# Exploring a nanobody interface with a Tat pathway signal sequence protein

Our target is a Tat pathway signal sequence protein from sordariomyceta.

Target sequence: MTYSPAQHLLEYEERVFQLGFYPDNTLYQGQPSPELDERWLELYRMGISRVPKETAKNFANKTVLFPHDEEKNYVIELDVFHQLHCLNMIRQALHPDYYTPHMPGADGEDELLGFHHIDHCVDTIRQSLMCSVDVSVLTWEWNEKRQQNLEKGAIVHTCRNFDKVRDWAREHAIDQWFDLWHHEVNDPLDESTWVDGYNGQ

Starting nanobody, numbered sequentially along the chain: QVQLQESGGGLVQAGGSLRLSCAASGSKFPPEDMGWYRQAPGKEREFVAAISRSGSINYADSVKGRFTISRDNAKNTVYLQMNSLKPEDTAVYYCAVRFDLFYPKPYWGQGTQVTVSS

This is the structural model for those sequences.
């Protein structure tokens, strides 16, 4: 198992999925509105986290220090939040008259909802689904009123407890501006830069 | 289309004060983070101050204690109160706004000139 600082928080629970058709629509569905957008943002807004050196040294891939952080924490993102962001971007892309333009691109177009970013987002979700491989068993039921077999989508799943992982992300959230153009060179995990930017020859 | 309207720059004597403002419009989303960068001639653009939607603030060391950032979420406007100005503060000041923290590139204002004379 790839190391994660949240892996010890994974608890499994049974959850029945909602169908998402009238009258069983969820609060995450509907036409665009400020209220719907806020609900989606609350799923992942806190998803950029800082962690101490003792945590960061265990990662498969190195990351950067949070700029100007006196405690020298490292920047991470648990991938479920990136994936929820991607899914939200796909949802917004279904409504181009409402959401465009809302983010600058290199040429003044909305790079966030442009084809290349949405194409990336779709593929990210495909990879996630193939990685998790949900084997929950969907069943079929004869519907007497419709005189046909209908797929029963409201079935039980064994799920990880998202709320516990999100609570962890809230506790570690970076709630300050991430200065993208500042490179912190005094990295305790990189001996070539740990002596005030000198190469430790 | 997103527009950032900057104002408040100008010429001031050392020790004086200026107040910059930047109003964001044209987005269906309220700004998440708002802040200021500055660029002096021949230098790279540098971070000055930023404030998150929840009110969390960070400042560059060179301006701490002299500059104060604030925002009005109802107006989608960020303010920079610049006190005790020094000639070294002379620069073009750029408003920077992020509407989605997971898309890290900010939207930039056109810049406003601040000139501090000796």
């Amino acid at each position: 198992m790839t190391y994660s600082p949240a892996q010890h928080l994974l608890e499994y629970e049974e959850r029945v999925f909602q169908l998402g058709f009238y009258p069983d629509n969820t609060l995450y569905q509907g036409q665009p509105s400020p209220e719907l957008d806020e609900r989606w943002l609350e799923l992942y807004r806190m998803g950029i986290s800082r962690v101490p050196k003792e945590t960061a040294k265990n990662f498969a891939n190195k990351t950067v220090l949070f700029p100007h952080d006196e405690e020298k924490n490292y920047v991470i993102e648990l991938d479920v939040f990136h994936q929820l962001h991607c899914l939200n971007m796909i949802r917004q892309a279904l409504h181009p008259d409402y959401y465009t333009p809302h983010m600058p691109g290199a040429d003044g177009e909305d790079e966030l909802l442009g084809f290349h970013h949405i194409d990336h987002c779709v593929d990210t979700i495909r990879q996630s689904l193939m990685c998790s491989v949900d084997v929950s068993v969907l069943t079929w039921e004869w519907n007497e009123k419709r005189q046909q077999n209908l797929e029963k989508g409201a079935i039980v799943h064994t799920c990880r407890n998202f709320d516990k992982v999100r609570d962890w992300a809230r506790e570690h959230a970076i709630d300050q501006w991430f200065d993208l153009w500042h490179h912190e060179v005094n990295d305790p995990l990189d001996e070539s830069t740990w002596v005030d930017g000198y190469n430790g020859q | 289309q997103v527009q950032l309207q900057e104002s408040g720059g100008g010429l001031v004597q050392a020790g004086g004060s200026l107040r910059l403002s930047c109003a964001a419009s044209g987005s269906k989303f309220p700004p998440e983070d708002m802040g200021w960068y500055r660029q002096a001639p021949g230098k790279e653009r540098e971070f000055v101050a930023a404030i998150s939607r929840s009110g969390s603030i960070n400042y560059a060391d060179s301006v701490k204690g002299r500059f104060t950032i604030s925002r009005d979420n109802a107006k989608n406007t960020v303010y920079l109160q610049m006190n005790s100005l020094k000639p070294e503060d002379t620069a073009v000041y750029y408003c920077a706004v992020r509407f989605d923290l997971f898309y890290p590139k900010p939207y930039w204002g056109q810049g406003t000139q601040v000139t501090v004379s000796s």

Every structure and outcome we discuss is a computed prediction, untested by experiment.

## G35D

We begin in CDR1 with G35D, predicted to bind far more loosely than the starting design, which remains our incumbent. The glycine only grazes target W177, and the aspartate finds no stable partner. Meanwhile, binder Y37, F47 and A50 all lose interactions with that tryptophan. The added bulk and charge probably disrupt its seat.

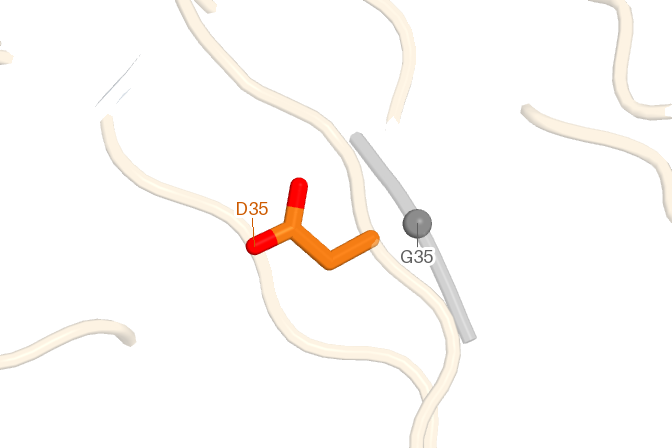
G35D, with the old residue gray and the new one orange; target residues, blue in these close-ups, are too distant to appear here. Dashes in these pictures mark polar contacts in a single prediction; the description keeps to bonds found in a majority of the models.

## P104L

P104L, in CDR3, appears beneficial to predicted binding and becomes the incumbent. Proline touches target L180, whereas leucine also reaches I48 and F178. The longer side chain plausibly fills out this hydrophobic patch.

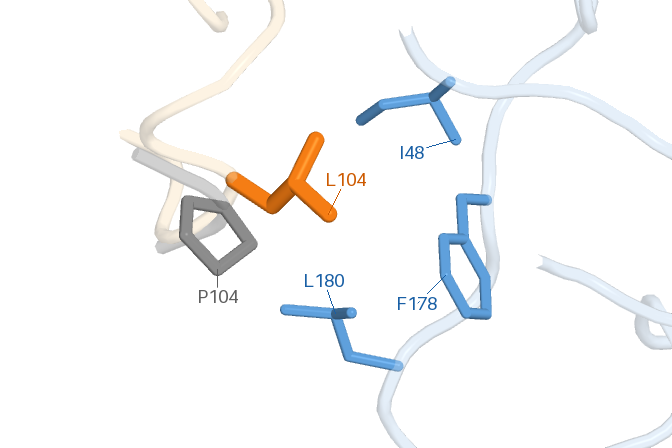
P104L with target I48, F178 and L180.

## Y103R

As a variant of the incumbent, Y103R is predicted to be a weaker binder, so we drop it. The CDR3 tyrosine lies against target E111 and L112, while arginine keeps only L112. You might expect a salt bridge to the glutamate, but none appears. A flat ring may simply fit better.

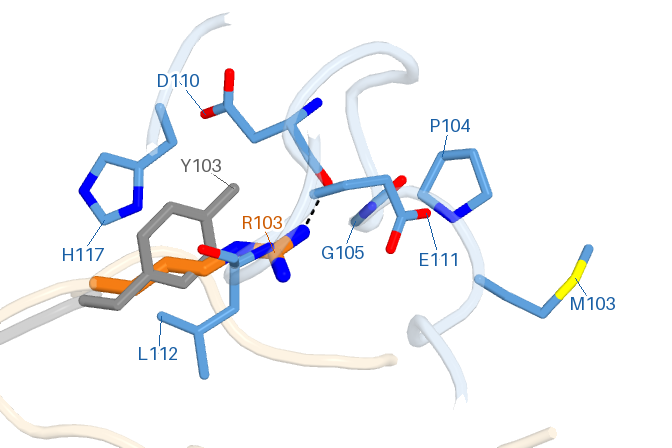
Y103R with target residues including E111, L112 and H117.

## K28T

It would seem that K28T leaves predicted affinity about where it was. The CDR1 lysine rests against target Y98. Threonine keeps that contact, touches Y99, and hydrogen-bonds to T100 and the Y98 backbone. These bonds may only replace bonds to water, and we keep the lysine.

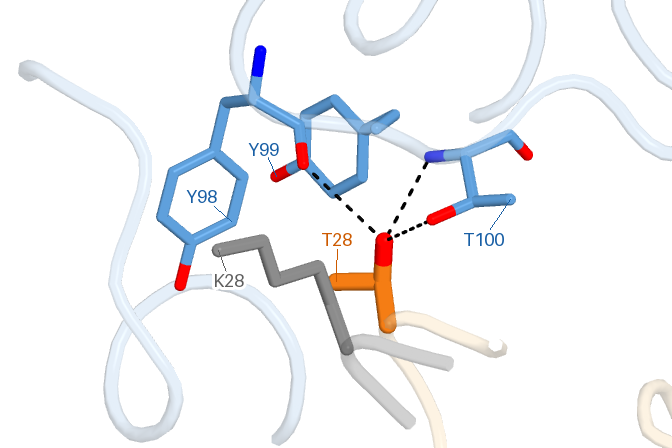
K28T with target Y98, Y99 and T100.

## Y107H

In the Y107H variant, modelled recognition of the target roughly equals the incumbent's. Both rings at this CDR3 position touch target H102 and M103 and hydrogen-bond to the H102 backbone. Histidine gives up target P104 and the bond to the M103 backbone, apparently at little cost. Tyrosine stays.

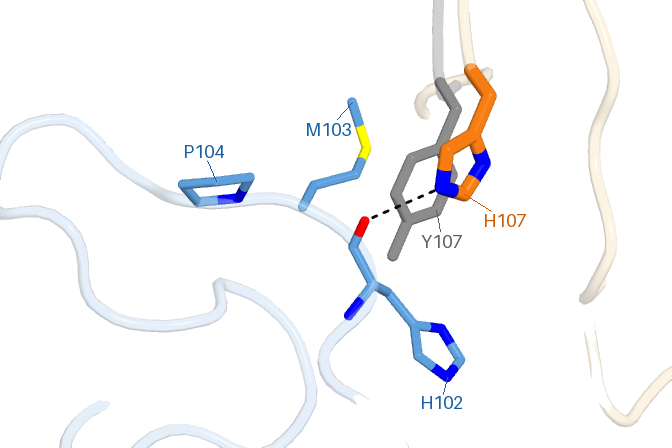
Y107H with target H102, M103 and P104.

## L101P

With L101P, we get a binder predicted to be tighter, and a new incumbent. The CDR3 leucine merely brushes target R45 and I48, but proline settles against L41, Y44 and R45. Elsewhere, binder D100 gains a hydrogen bond to target Y44, and binder Y107 to target E111. Proline restricts the backbone, so it may hold the loop in a shape that suits this surface.

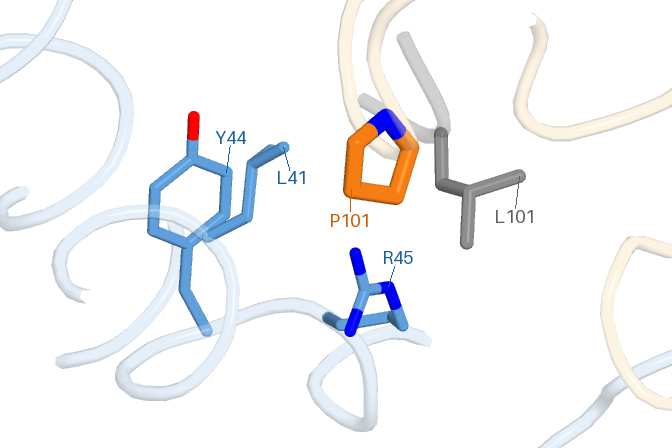
L101P with target L41, Y44 and R45.

## Y103F

Y103F appears inconsequential for predicted binding and is not kept. Phenylalanine preserves contact with target E111 and L112, trading H117 for M103. Binder K105 gains a salt bridge to target E111, while binder V2, S27 and F99 lose contacts around target P101 and H102. Set beside the arginine result, this suggests that the ring matters more than its hydroxyl.

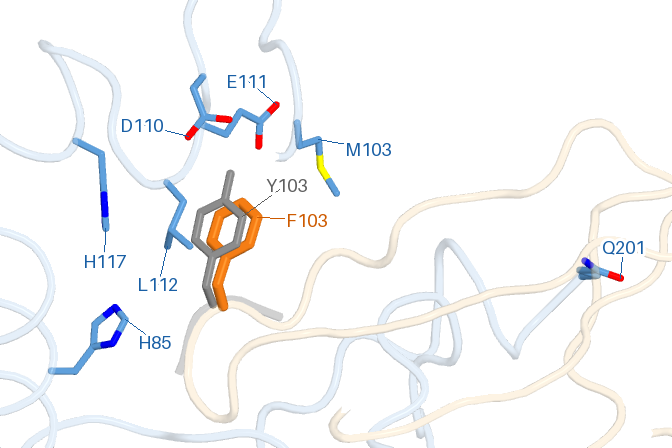
Y103F with target residues including M103, E111, L112 and H117.

## G26Y

As a variant of the incumbent, G26Y is expected to be about equally effective. Tyrosine leans on target P101, which this CDR1 glycine hardly reaches, and binder D100 picks up target L112. However, binder S27 loses its hydrogen bond to target H102. The gains and loss may cancel, and we keep the glycine.

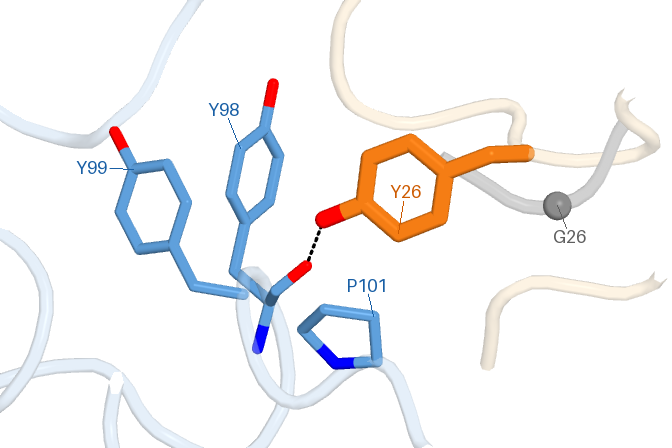
G26Y with target Y98, Y99 and P101.

## A96W

It would seem that A96W leaves predicted affinity far lower, and we discard it. At the base of CDR3, alanine and tryptophan both touch target W177. But look at what happens nearby: binder I57, N58 and R98 lose their hydrogen bonds to target Q176, W177 and F178, respectively. The large ring probably crowds this target loop out of position.

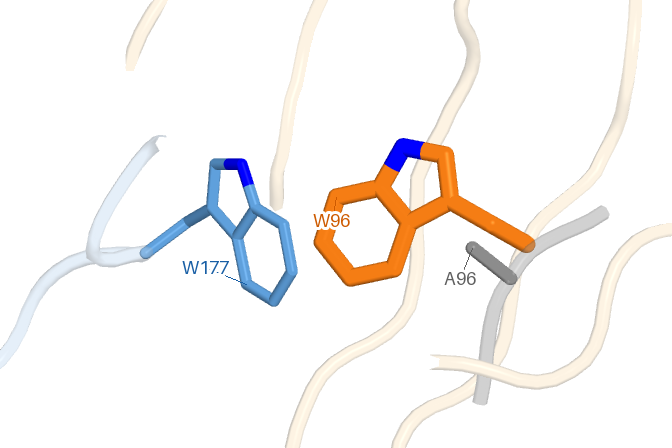
A96W with target W177.

## E32Y

In the E32Y variant, predicted recognition is much the same as in the incumbent. The CDR1 glutamate's salt bridge to target R45 becomes a tyrosine hydrogen bond, while binder F29 gains target Q92 and binder D100 gains target L112. A neutral partner for the arginine seems sufficient, though glutamate stays.

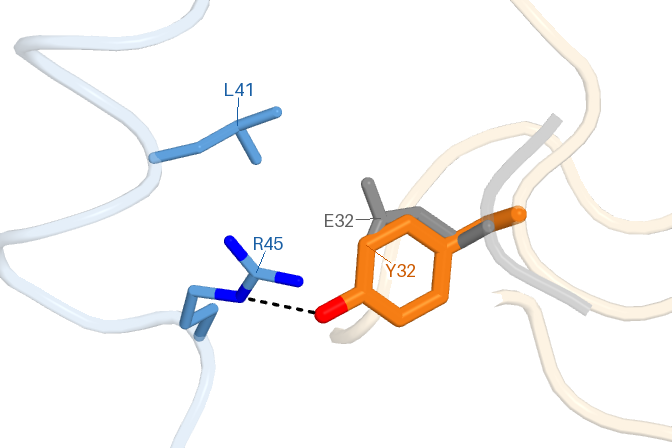
E32Y with target L41 and R45.

## R98Y

R98Y gives a binder predicted to be on par with the incumbent, so we retain the CDR3 arginine. Tyrosine still contacts target W177 but loses the hydrogen bond to the F178 backbone. Binder Y103 now bonds to the backbone of target Q176 and F178, perhaps compensating, while binder S52 and I57 lose their bonds to the same loop.

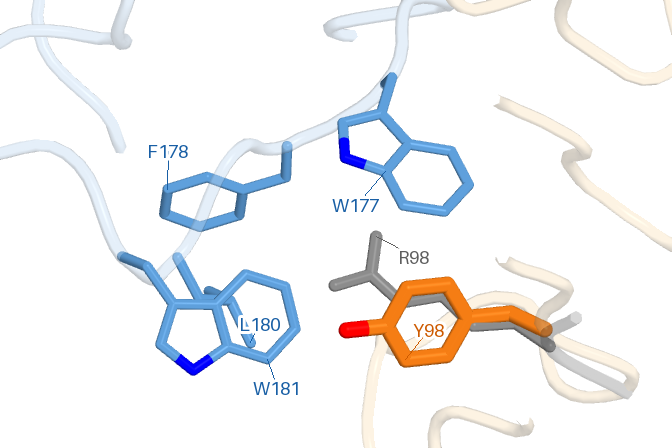
R98Y with target W177, F178, L180 and W181.

## F29G

F29G appears to make little difference to predicted binding. Removing this CDR1 ring gives up contact with target Y99 and H102, and binder S27 loses its hydrogen bond to H102. We keep phenylalanine, although it seems to contribute little overall.

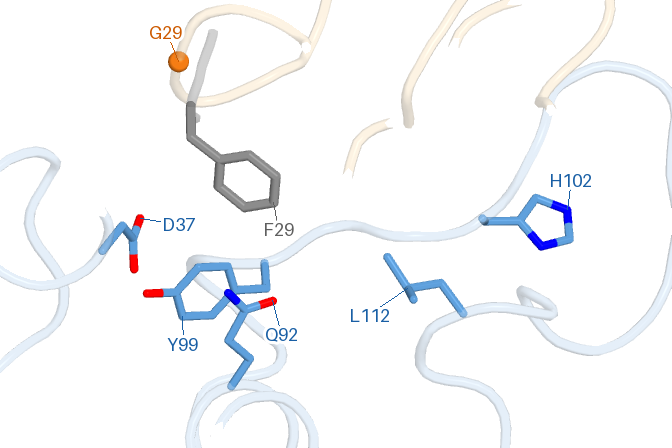
F29G with target residues including D37, Y99 and H102.

## N58I

As a variant of the incumbent, N58I is modelled as a comparable binder and is set aside. The CDR2 asparagine touches target Q176 and hydrogen-bonds to the W177 backbone. Isoleucine cannot make that bond, but keeps Q176 and adds target F66 and H68, with binder F47 also reaching H68. It looks like an even exchange of polar for nonpolar contact.

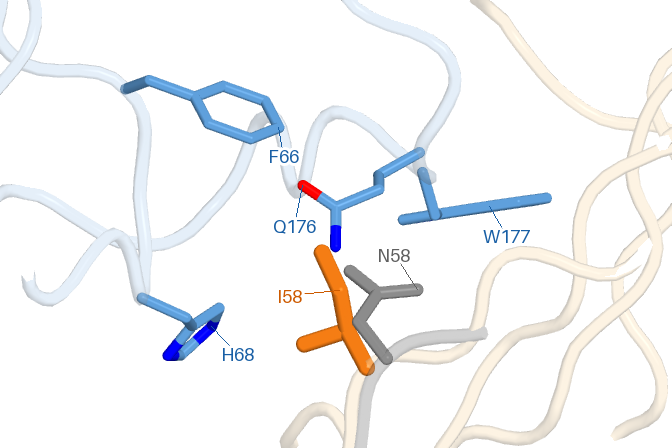
N58I with target F66, H68, Q176 and W177.

## F99M

It would seem that F99M leaves computed affinity essentially unchanged. Either side chain at this CDR3 position lies against target H102, suggesting that nonpolar bulk serves with or without a ring. The incumbent stands.

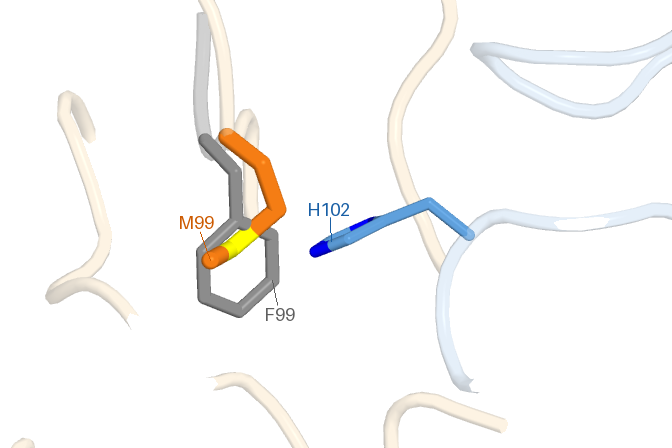
F99M with target H102.

## F29L

In the F29L variant, predicted recognition improves over the incumbent, and we adopt the mutation. Leucine keeps target Y99 and H102 and adds D37, while binder S27 gains close contact with H102. Recall that glycine did about as well as phenylalanine. Perhaps the ring's contacts are offset by an awkward fit, which branched leucine avoids.

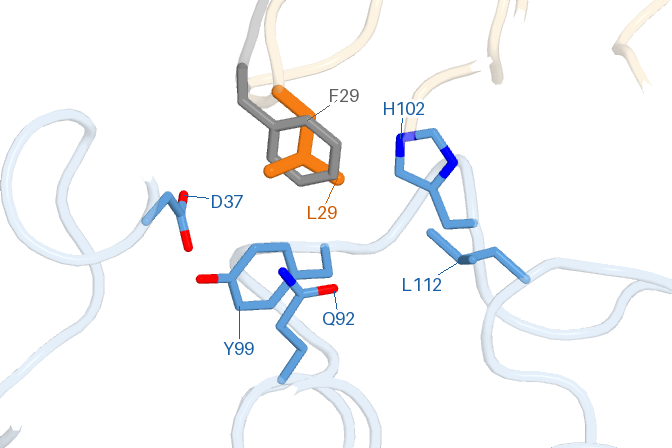
F29L with target residues including D37, Y99 and H102.

## A50E

With A50E, the binder is predicted to be far looser than the incumbent, and we keep the alanine. This small CDR2 residue sits against target W177. Glutamate adds contact with Q176 and hydrogen bonds to W177, but binder Y37 loses its own bond to that tryptophan, and contacts shift as far away as target P101 and H102. Burying a carboxylate here probably costs more than the new bonds repay.

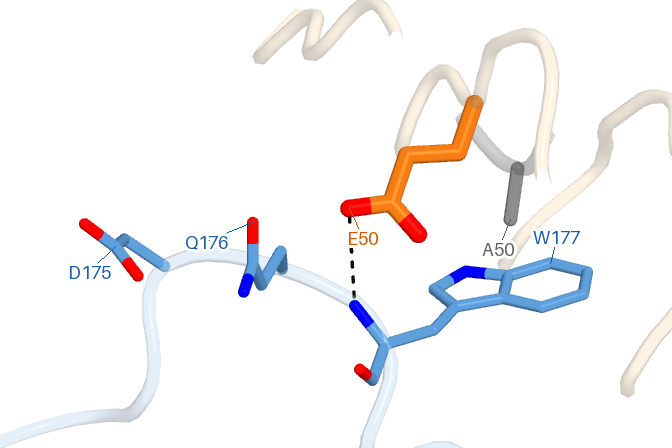
A50E with target D175, Q176 and W177.

## What this target wants from a binder

Our best design carries P104L/L101P/F29L. Its interface is modelled with confidence, and it is predicted to bind far better than the starting nanobody.

Final sequence: QVQLQESGGGLVQAGGSLRLSCAASGSKLPPEDMGWYRQAPGKEREFVAAISRSGSINYADSVKGRFTISRDNAKNTVYLQMNSLKPEDTAVYYCAVRFDPFYLKPYWGQGTQVTVSS

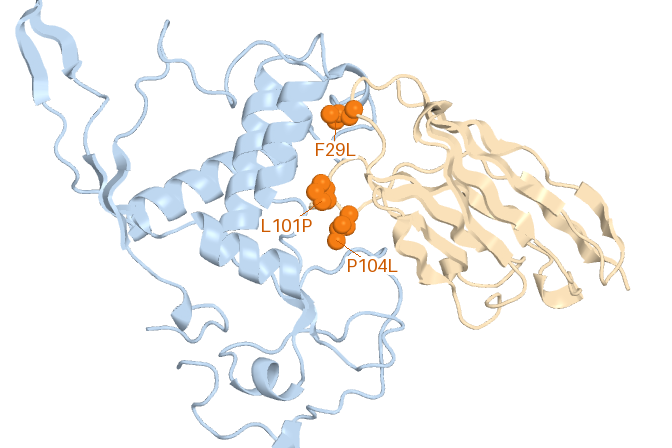
The final complex, with the target pale blue, the binder pale orange and the mutated side chains as orange spheres.

The predictions favor, above all, leaving room for target W177. Binder D33, Y37, F47, A50, N58, A96, R98 and P106 surround it, and positions 35, 50 and 96 do best with their original small residues. Avoid acids at 35 and 50 and a bulky ring at 96, even where a mutation offers new hydrogen bonds.

In CDR3, the models prefer proline at 101, against target L41, Y44 and R45, and leucine at 104, against target I48, F178 and L180. Binder F102 nestles among target residues including Y44, F81 and H85, although no variant tests its importance. Position 103 favors an aromatic ring over arginine beside target E111 and L112.

In CDR1, leucine is the preferred residue at 29, facing target D37, Y99 and H102. Binder positions 26, 28, 32, 58, 98, 99 and 107 tolerate the mutations tried without a clear gain. Overall, the predictions favor well-fitted nonpolar side chains at 29, 101 and 104, around an undisturbed seat for the target's W177.